The binder covers a helical surface of YlbF, a bacterial cell fate regulator of the YheA/YmcA/DUF963 family, here from Clostridiaceae. Phenylalanine, leucine and isoleucine side chains make a hydrophobic patch on this surface, bordered by polar and mostly basic residues.

Target sequence: MKYIDIANELGREMSNSKEYIRLCEAEKNFKRDKEASELISKFKEKQKKLNLASQSNENINIIGNRAELSKLFTEIEENDIISELNTALKEFLIIKEKIYNEIEAYIKIKDEILSFNNNCGCSKGCGGCKK

The starting minibinder, 73 residues long: QSAEEIFLKAIKYIKSIIKSVKSDGDGDDPPDDILDEIIDDVVDFTNEVDDDDDDVTLIAVLAQIQVRDELRR

Backbone model:
């Protein structure tokens, strides 16, 4: 199918883009950097500690754990490896969104076609139509 | 769930909370206390999705940083 071949070419061009290469390099640098990786693991552990303290209703532990988590978040924000990864991800996702919007402009299904009463089968008793 | 889906869901969730806050206000930026509460809510959201994977934690933290940067600009 011709449009599948075009999509493959687009994917190849995107993977050769400077934005994608920057993202791949930033991911690689994060995984190699012990300090950056340890910050994320530490954040995860303190997050779990906060959740456990919340379940036991220990308010003093909740306040102290929130302060530690906020301090660690600031350390993560200031880490050069994580900051580069964040920037690279942001820039590549902007490219993906632009490409997605170019495609959607030709194939967007109108809301009128998707909108019908009772038709999802969960409009009143289902709750699962929250999607 | 893929890492991109988790990232986009976290971004959308954070932005919907901020939009709700701005709609109640006069269009001014939300106070810092409200931003701290939004960050805590995103932390709770990522715990509901997956709580044992460092990759999921990284994605959620990157989403929080990105939204905070957008608010400062």

The binder's third helix lies along the patch, meeting target F30, I40, F43, F73, L85 and L89. Its first helix reaches target L89, L93 and K96, while its second helix and the following loop face target Q47, K48, N51 and R66. All structures here are computed, and every statement about binding is a prediction from a modelled interface, not a measurement. Each variant is built on, and compared with, the current lead, which at first is the starting design.

## Variant 1: E4D/Q64N/R68K

The combination E4D/Q64N/R68K is predicted to weaken binding. In the starting design, binder E4 and R68 form salt bridges with target K96 and E77, and binder Q64 rests against target F73. Each substitution keeps the charge or polarity but shortens the reach, which may matter, since the variant has no reliable placement on the target. Their separate effects are unknown.

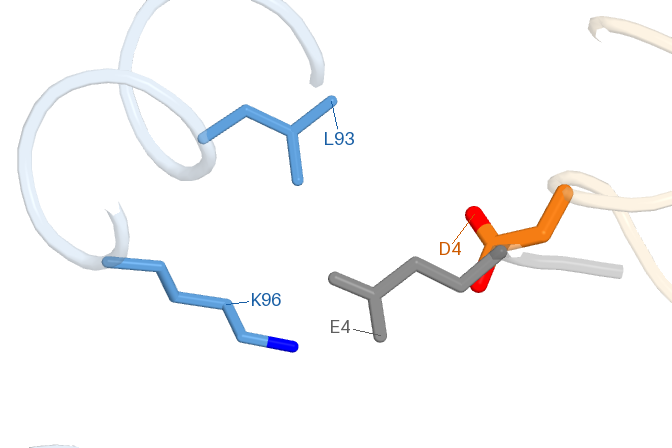
E4D near target L93 and K96, with the variant laid onto the earlier pose, the old side chain in gray, the new one in orange and target residues in blue. Each close-up shows one of several predicted models, with close polar atoms joined by dashes; a bond that most other predictions lack is treated as absent in the text.

## Variant 2: L58A

With L58A, predicted affinity decreases. Binder L58, on the third helix, sits against target F30, I40 and L85, an entirely nonpolar group. Alanine suits a helix, but its methyl group probably leaves much of that space empty, and the complex can no longer be modelled with confidence.

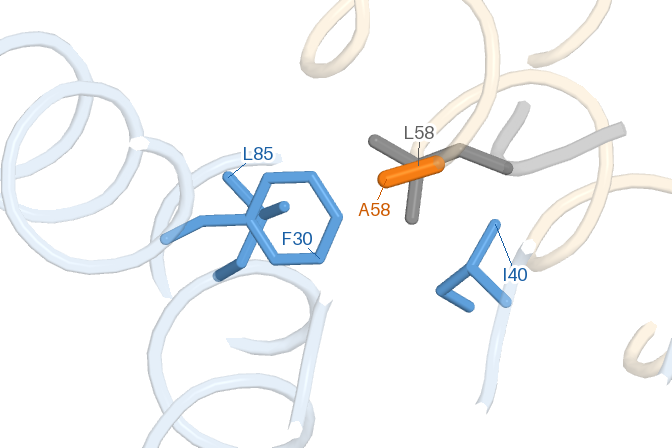
L58A with target F30, I40 and L85.

## Variant 3: L58V

Putting valine at the same position, L58V, ranks worse. The side chain stays hydrophobic, yet no dependable pose emerges. Valine is shorter than leucine and branches next to the backbone, so, taken with alanine, it suggests that the binder needs leucine's length to reach target F30, I40 and L85.

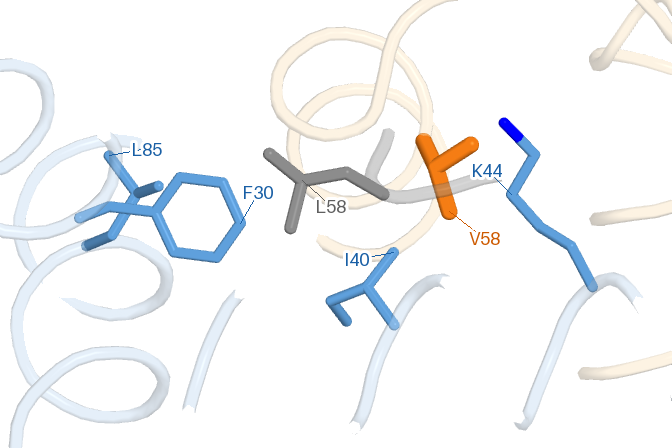
L58V with target F30, I40, K44 and L85.

## Variant 4: E4W

Predicted binding is weaker with E4W. Binder E4, near the start of the first helix, lies along target K96 and pairs with its charge. Tryptophan offers more surface but cannot make that salt bridge. The variant's position on the target is uncertain, so lost charge and added bulk both remain possible causes.

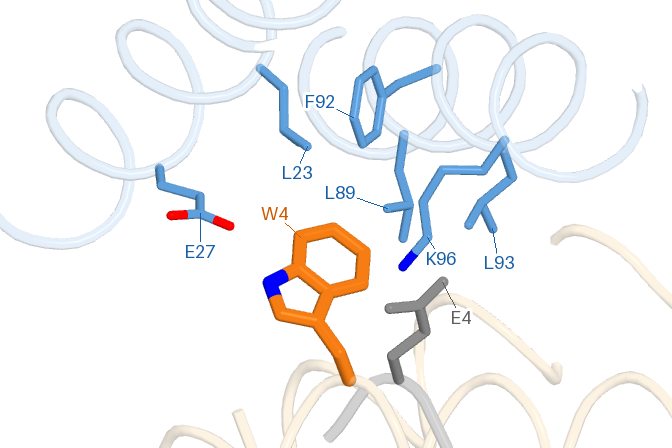
E4W among target L23, E27, L89, F92, L93 and K96.

## Variant 5: D40P

The D40P variant is predicted to bind worse. Binder D40, in the second helix, touches target R66 and forms a salt bridge with it. Proline removes the charge and also the backbone NH that a helix uses for hydrogen bonding. Either loss could explain why the model finds no convincing arrangement.

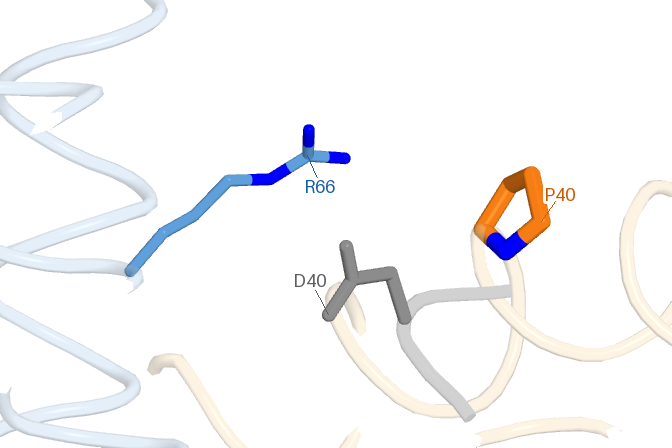
D40P near target R66, with the variant laid onto the earlier pose.

## Variant 6: V43E/D52E/D54A

Predicted affinity decreases with V43E/D52E/D54A. In the current lead, binder V43 leans on target Q47, loop residue D52 pairs with target K48, and binder D54 makes a hydrogen bond to target S41 and a salt bridge to target K44. The variant puts a charge at a nonpolar contact, lengthens one acid and removes another. Its pose is unresolved, and no single substitution can be blamed.

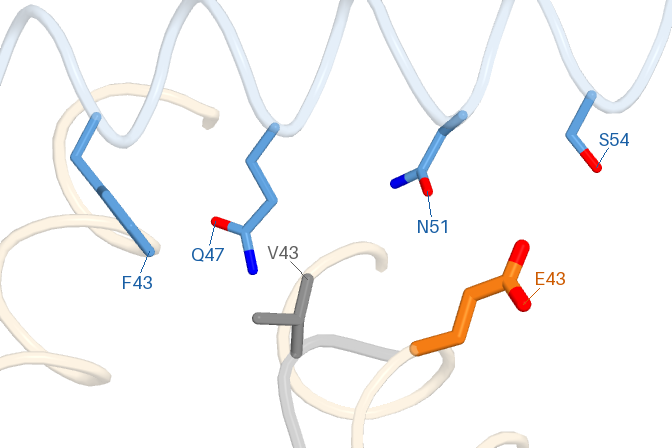
V43E near target F43, Q47, N51 and S54, with the variant laid onto the earlier pose.

## Variant 7: I65N

I65N ranks worse than the current lead. Binder I65, on the third helix, fits against target F73, E77 and N86. Although these neighbours include polar residues, asparagine yields no trustworthy complex. The isoleucine probably serves by covering the aromatic ring and the carbon portions of the polar side chains, which a short amide does poorly.

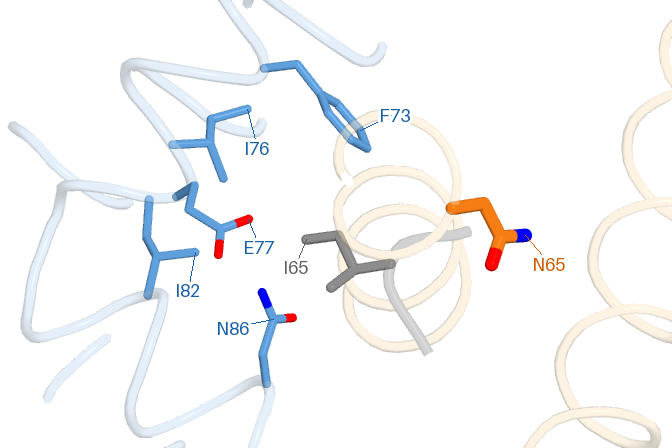
I65N with target F73, I76, E77, I82 and N86.

## Variant 8: D51A/L58A/Q66F

Together, D51A/L58A/Q66F are predicted to weaken binding. Binder D51 only grazes target K44 and K48, and binder Q66 is similarly marginal at target N86 and K90. Binder L58 is well engaged with target F30, I40 and L85, and L58A alone already leaves the pose in doubt, as happens here. The other two substitutions do not rescue it, but their own effects cannot be read.

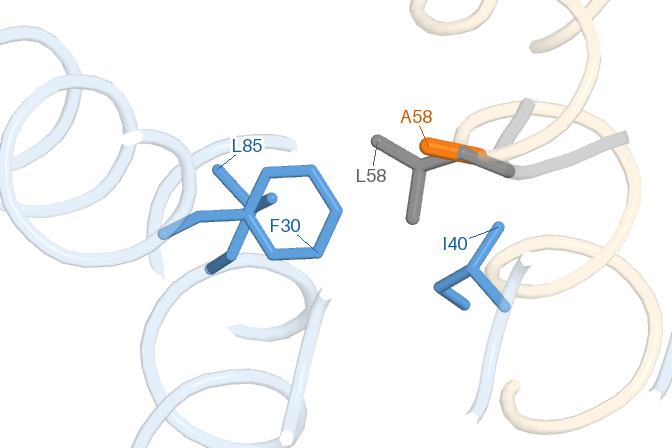
L58A, from the combined variant, with target F30, I40 and L85.

## Variant 9: I65A

For I65A, predicted binding is weaker. Alanine introduces no polar group beside target F73, E77 and N86, yet the binder again cannot be placed securely. Together with asparagine, this suggests that position 65 has to supply a substantial nonpolar side chain.

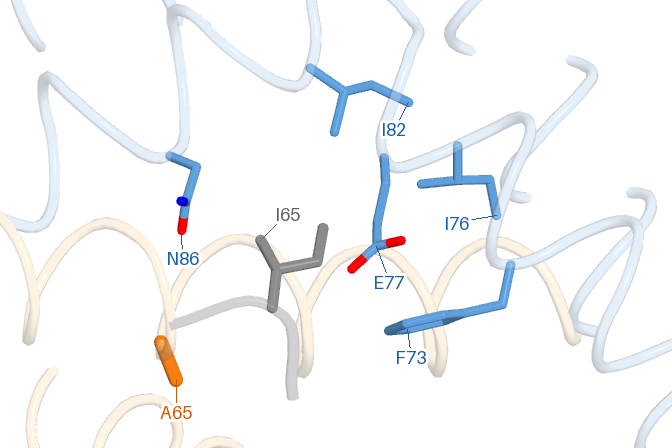
I65A near target F73, I76, E77, I82 and N86, with the variant laid onto the earlier pose.

## Variant 10: L62Q

With L62Q, the design is predicted to bind worse. Binder L62 sits a helical turn beyond L58, against target L85, N86 and L89. Glutamine has comparable size, but an amide between leucines would probably shed water without finding enough hydrogen bonds in return. The model offers no firm pose to confirm this.

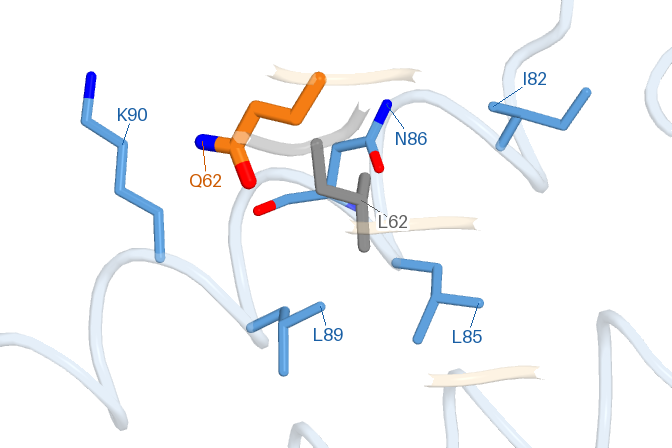
L62Q with target I82, L85, N86, L89 and K90.

## Variant 11: Q64L

Predicted affinity increases with Q64L. Binder position 64, on the third helix, touches target F73 both before and after the change, so the likely gain is in chemistry: leucine presents hydrocarbon to the ring where glutamine carried a polar amide. Elsewhere, binder D54 loses its close packing with target S41. This variant becomes the current lead.

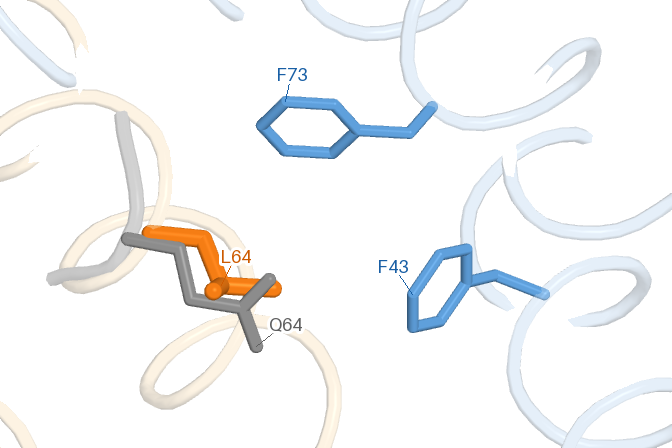
Q64L with target F43 and F73.

## Variant 12: D44H

D44H is predicted to strengthen binding. Both aspartate and histidine at this second-helix position merely brush target N51, so the local contacts do not explain the result. Farther away, binder D69 no longer sits close to the like charge of target E77, which may ease some repulsion, though the link is uncertain. H44 joins L64 in the current lead.

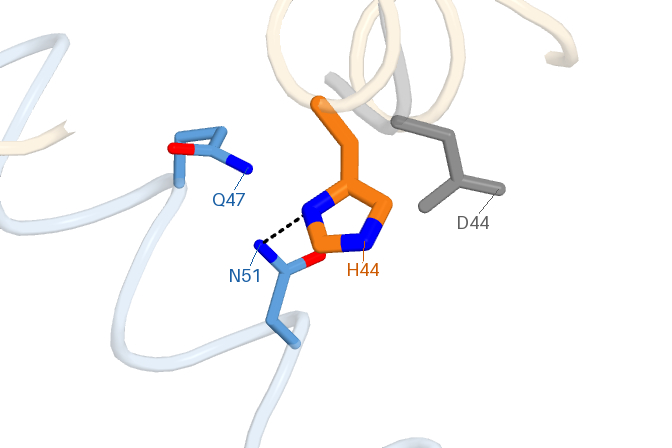
D44H with target Q47 and N51.

## Variant 13: L62W

The L62W variant ranks far worse. In the current lead, binder L62 nestles against target L85 and N86, whereas with tryptophan no credible binding arrangement is found. The indole is probably too bulky for this spot. Given the glutamine result, the position seems to need both nonpolar character and roughly leucine's size.

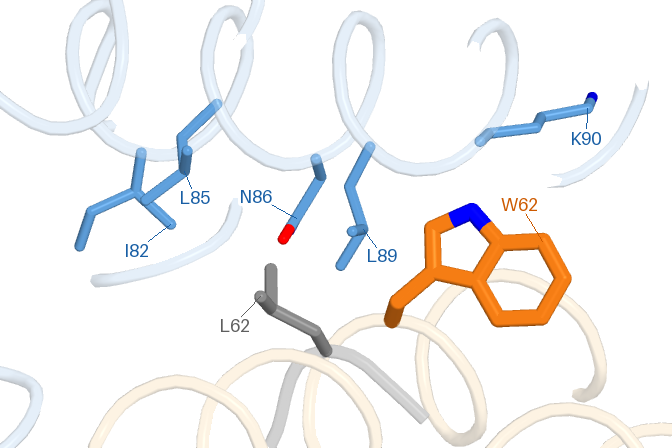
L62W with target I82, L85, N86, L89 and K90.

## Variant 14: I39L

With I39L, predicted binding is stronger. Binder I39, in the second helix, meets target L69 and F73. Leucine keeps both, adds target S70, and comes with a backbone hydrogen bond to target Q47, while binder D54 gives up its hydrogen bond to target S41. Moving the branch one carbon outward plausibly lets the helix seat more closely. L39 is carried forward.

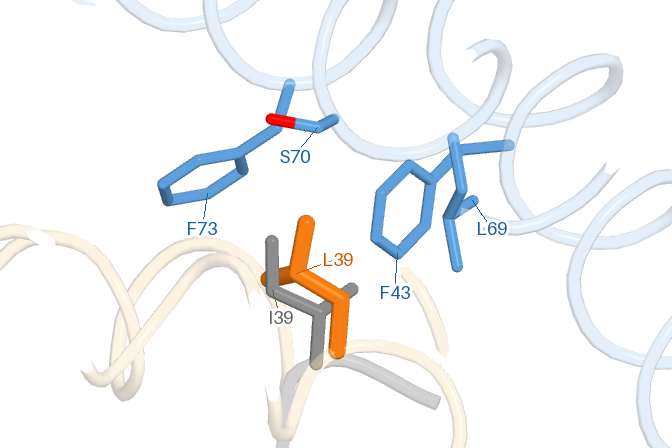
I39L with target F43, L69, S70 and F73.

## Variant 15: D51P

D51P leaves predicted affinity about the same. In the current lead, this loop aspartate has no consistent partner, and proline only skims target K44 and K48. Binder T57 gains contact with target F43 as binder L39 loses contact with target F73, changes that may offset each other. The current lead keeps D51.

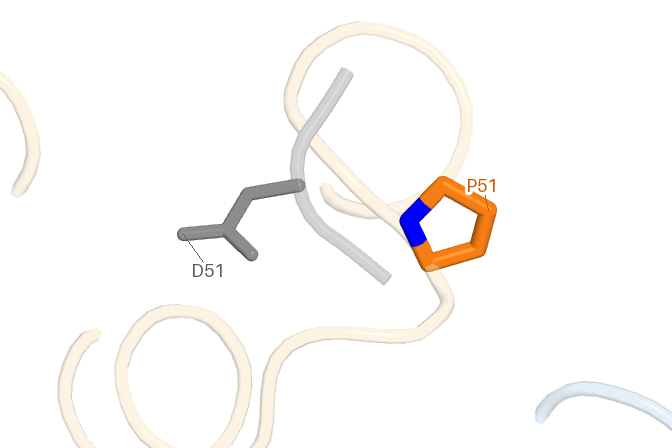
D51P, with the old binder laid onto the new pose and no target residue close enough to be drawn.

## Variant 16: D69W

Predicted binding is essentially unchanged by D69W. Binder D69, late in the third helix, forms a salt bridge with target K90, which tryptophan hardly reaches. Meanwhile binder D54 regains its hydrogen bond to target S41. The salt bridge appears dispensable in this setting, and the large ring finds little to cover. The substitution is not kept.

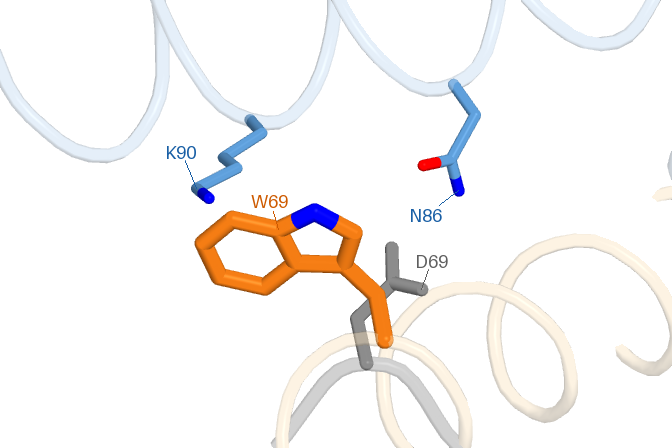
D69W with target N86 and K90.

## Variant 17: H44P/D51P/I65M

The H44P/D51P/I65M variant is predicted to bind better. Binder P44, like the histidine, makes only glancing contact with target N51. Binder P51 now has a backbone hydrogen bond to target K48, where the aspartate had no stable contact. Binder M65 retains isoleucine's partners, target F73, E77 and N86, and extends to target I82, while binder D69 gains a hydrogen bond to target N86.

A longer, flexible nonpolar side chain at 65 fits the lesson of alanine and asparagine, but this variant does not isolate it. D51P made little difference alone, and H44P is untested by itself. All three enter the current lead.

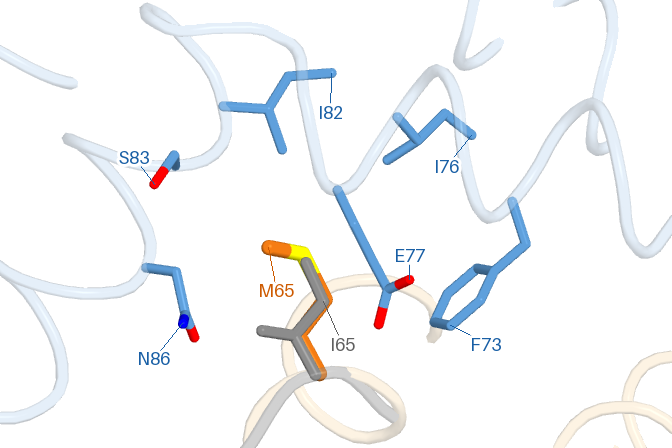
I65M with target F73, I76, E77, I82, S83 and N86.

## Variant 18: D32Q/V43A/N47Q

Predicted affinity decreases sharply with D32Q/V43A/N47Q. Binder loop position 32 has no lasting target contact in either form. Binder Q47 makes a hydrogen bond to target N51 that N47 lacks in the current lead, but binder A43 keeps only target Q47, where valine also covered N51.

Elsewhere, binder L35 and L64 part from target F73 and F43 respectively, and the bond from binder P51 to target K48 disappears. New packing of binder D54 against target K44, and of binder R68 against target E77, evidently does not compensate. This variant alone cannot show which substitution is responsible.

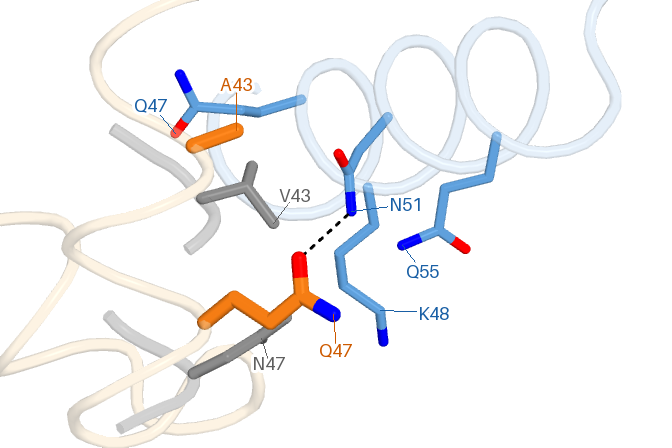
V43A and N47Q with target Q47, K48, N51 and Q55.

## Variant 19: V43A

On its own, V43A is predicted to bind far worse. Valine sits snugly against target Q47 and N51, while alanine scarcely reaches either. Binder L39 also loses target L69 and its backbone bond to target Q47, and binder D36 loses target S70.

Binder D40, N47 and R68 gain contacts with target R66, N51 and E77 respectively, without making up the difference. Valine therefore seems to help seat the whole second helix, and its removal could be enough to account for the previous variant's drop.

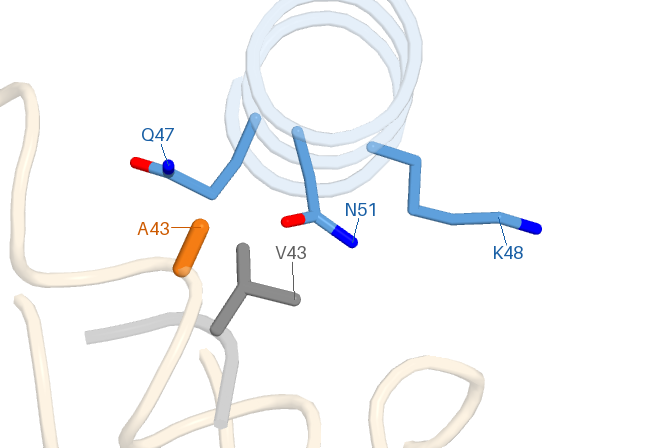
V43A with target Q47, K48 and N51.

## The final design

The best design overall is variant 17, which carries I39L/D44P/D51P/Q64L/I65M relative to the start. It ranks far better than the starting design, and its interface is modelled with confidence.

Final sequence: QSAEEIFLKAIKYIKSIIKSVKSDGDGDDPPDDILDEILDDVVPFTNEVDPDDDDVTLIAVLALMQVRDELRR

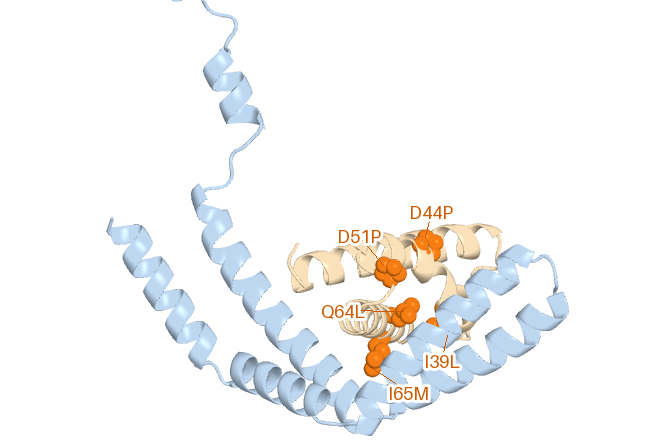
The whole final complex, with the target in pale blue, the binder in pale orange and side chains that differ from the start as orange spheres.

## What this target wants

The predictions favor a hydrophobic face on the binder's third helix, sized to fit. Leucine suits position 58, against target F30, I40 and L85, and position 62, against target L85, N86 and L89. Leucine is preferred to glutamine at 64, beside target F43 and F73. Position 65 calls for a sizeable nonpolar residue, either isoleucine or, in the best combination, methionine.

On the second helix, they favor leucine at 39, reaching target F43, L69, S70 and F73, and valine at 43, against target Q47 and N51. Around the edge, the final model pairs binder E4, D52, D54 and R68 with target K96, K48, K44 and E77 respectively, although of these only E4 is tested alone. Binder positions 44, 51 and 69 are more permissive.

The changes predicted to hurt are smaller side chains at 43, 58 or 65, polar amides at 62 or 65, tryptophan at 4 or 62, and proline at 40, even though the best design accommodates proline at 44.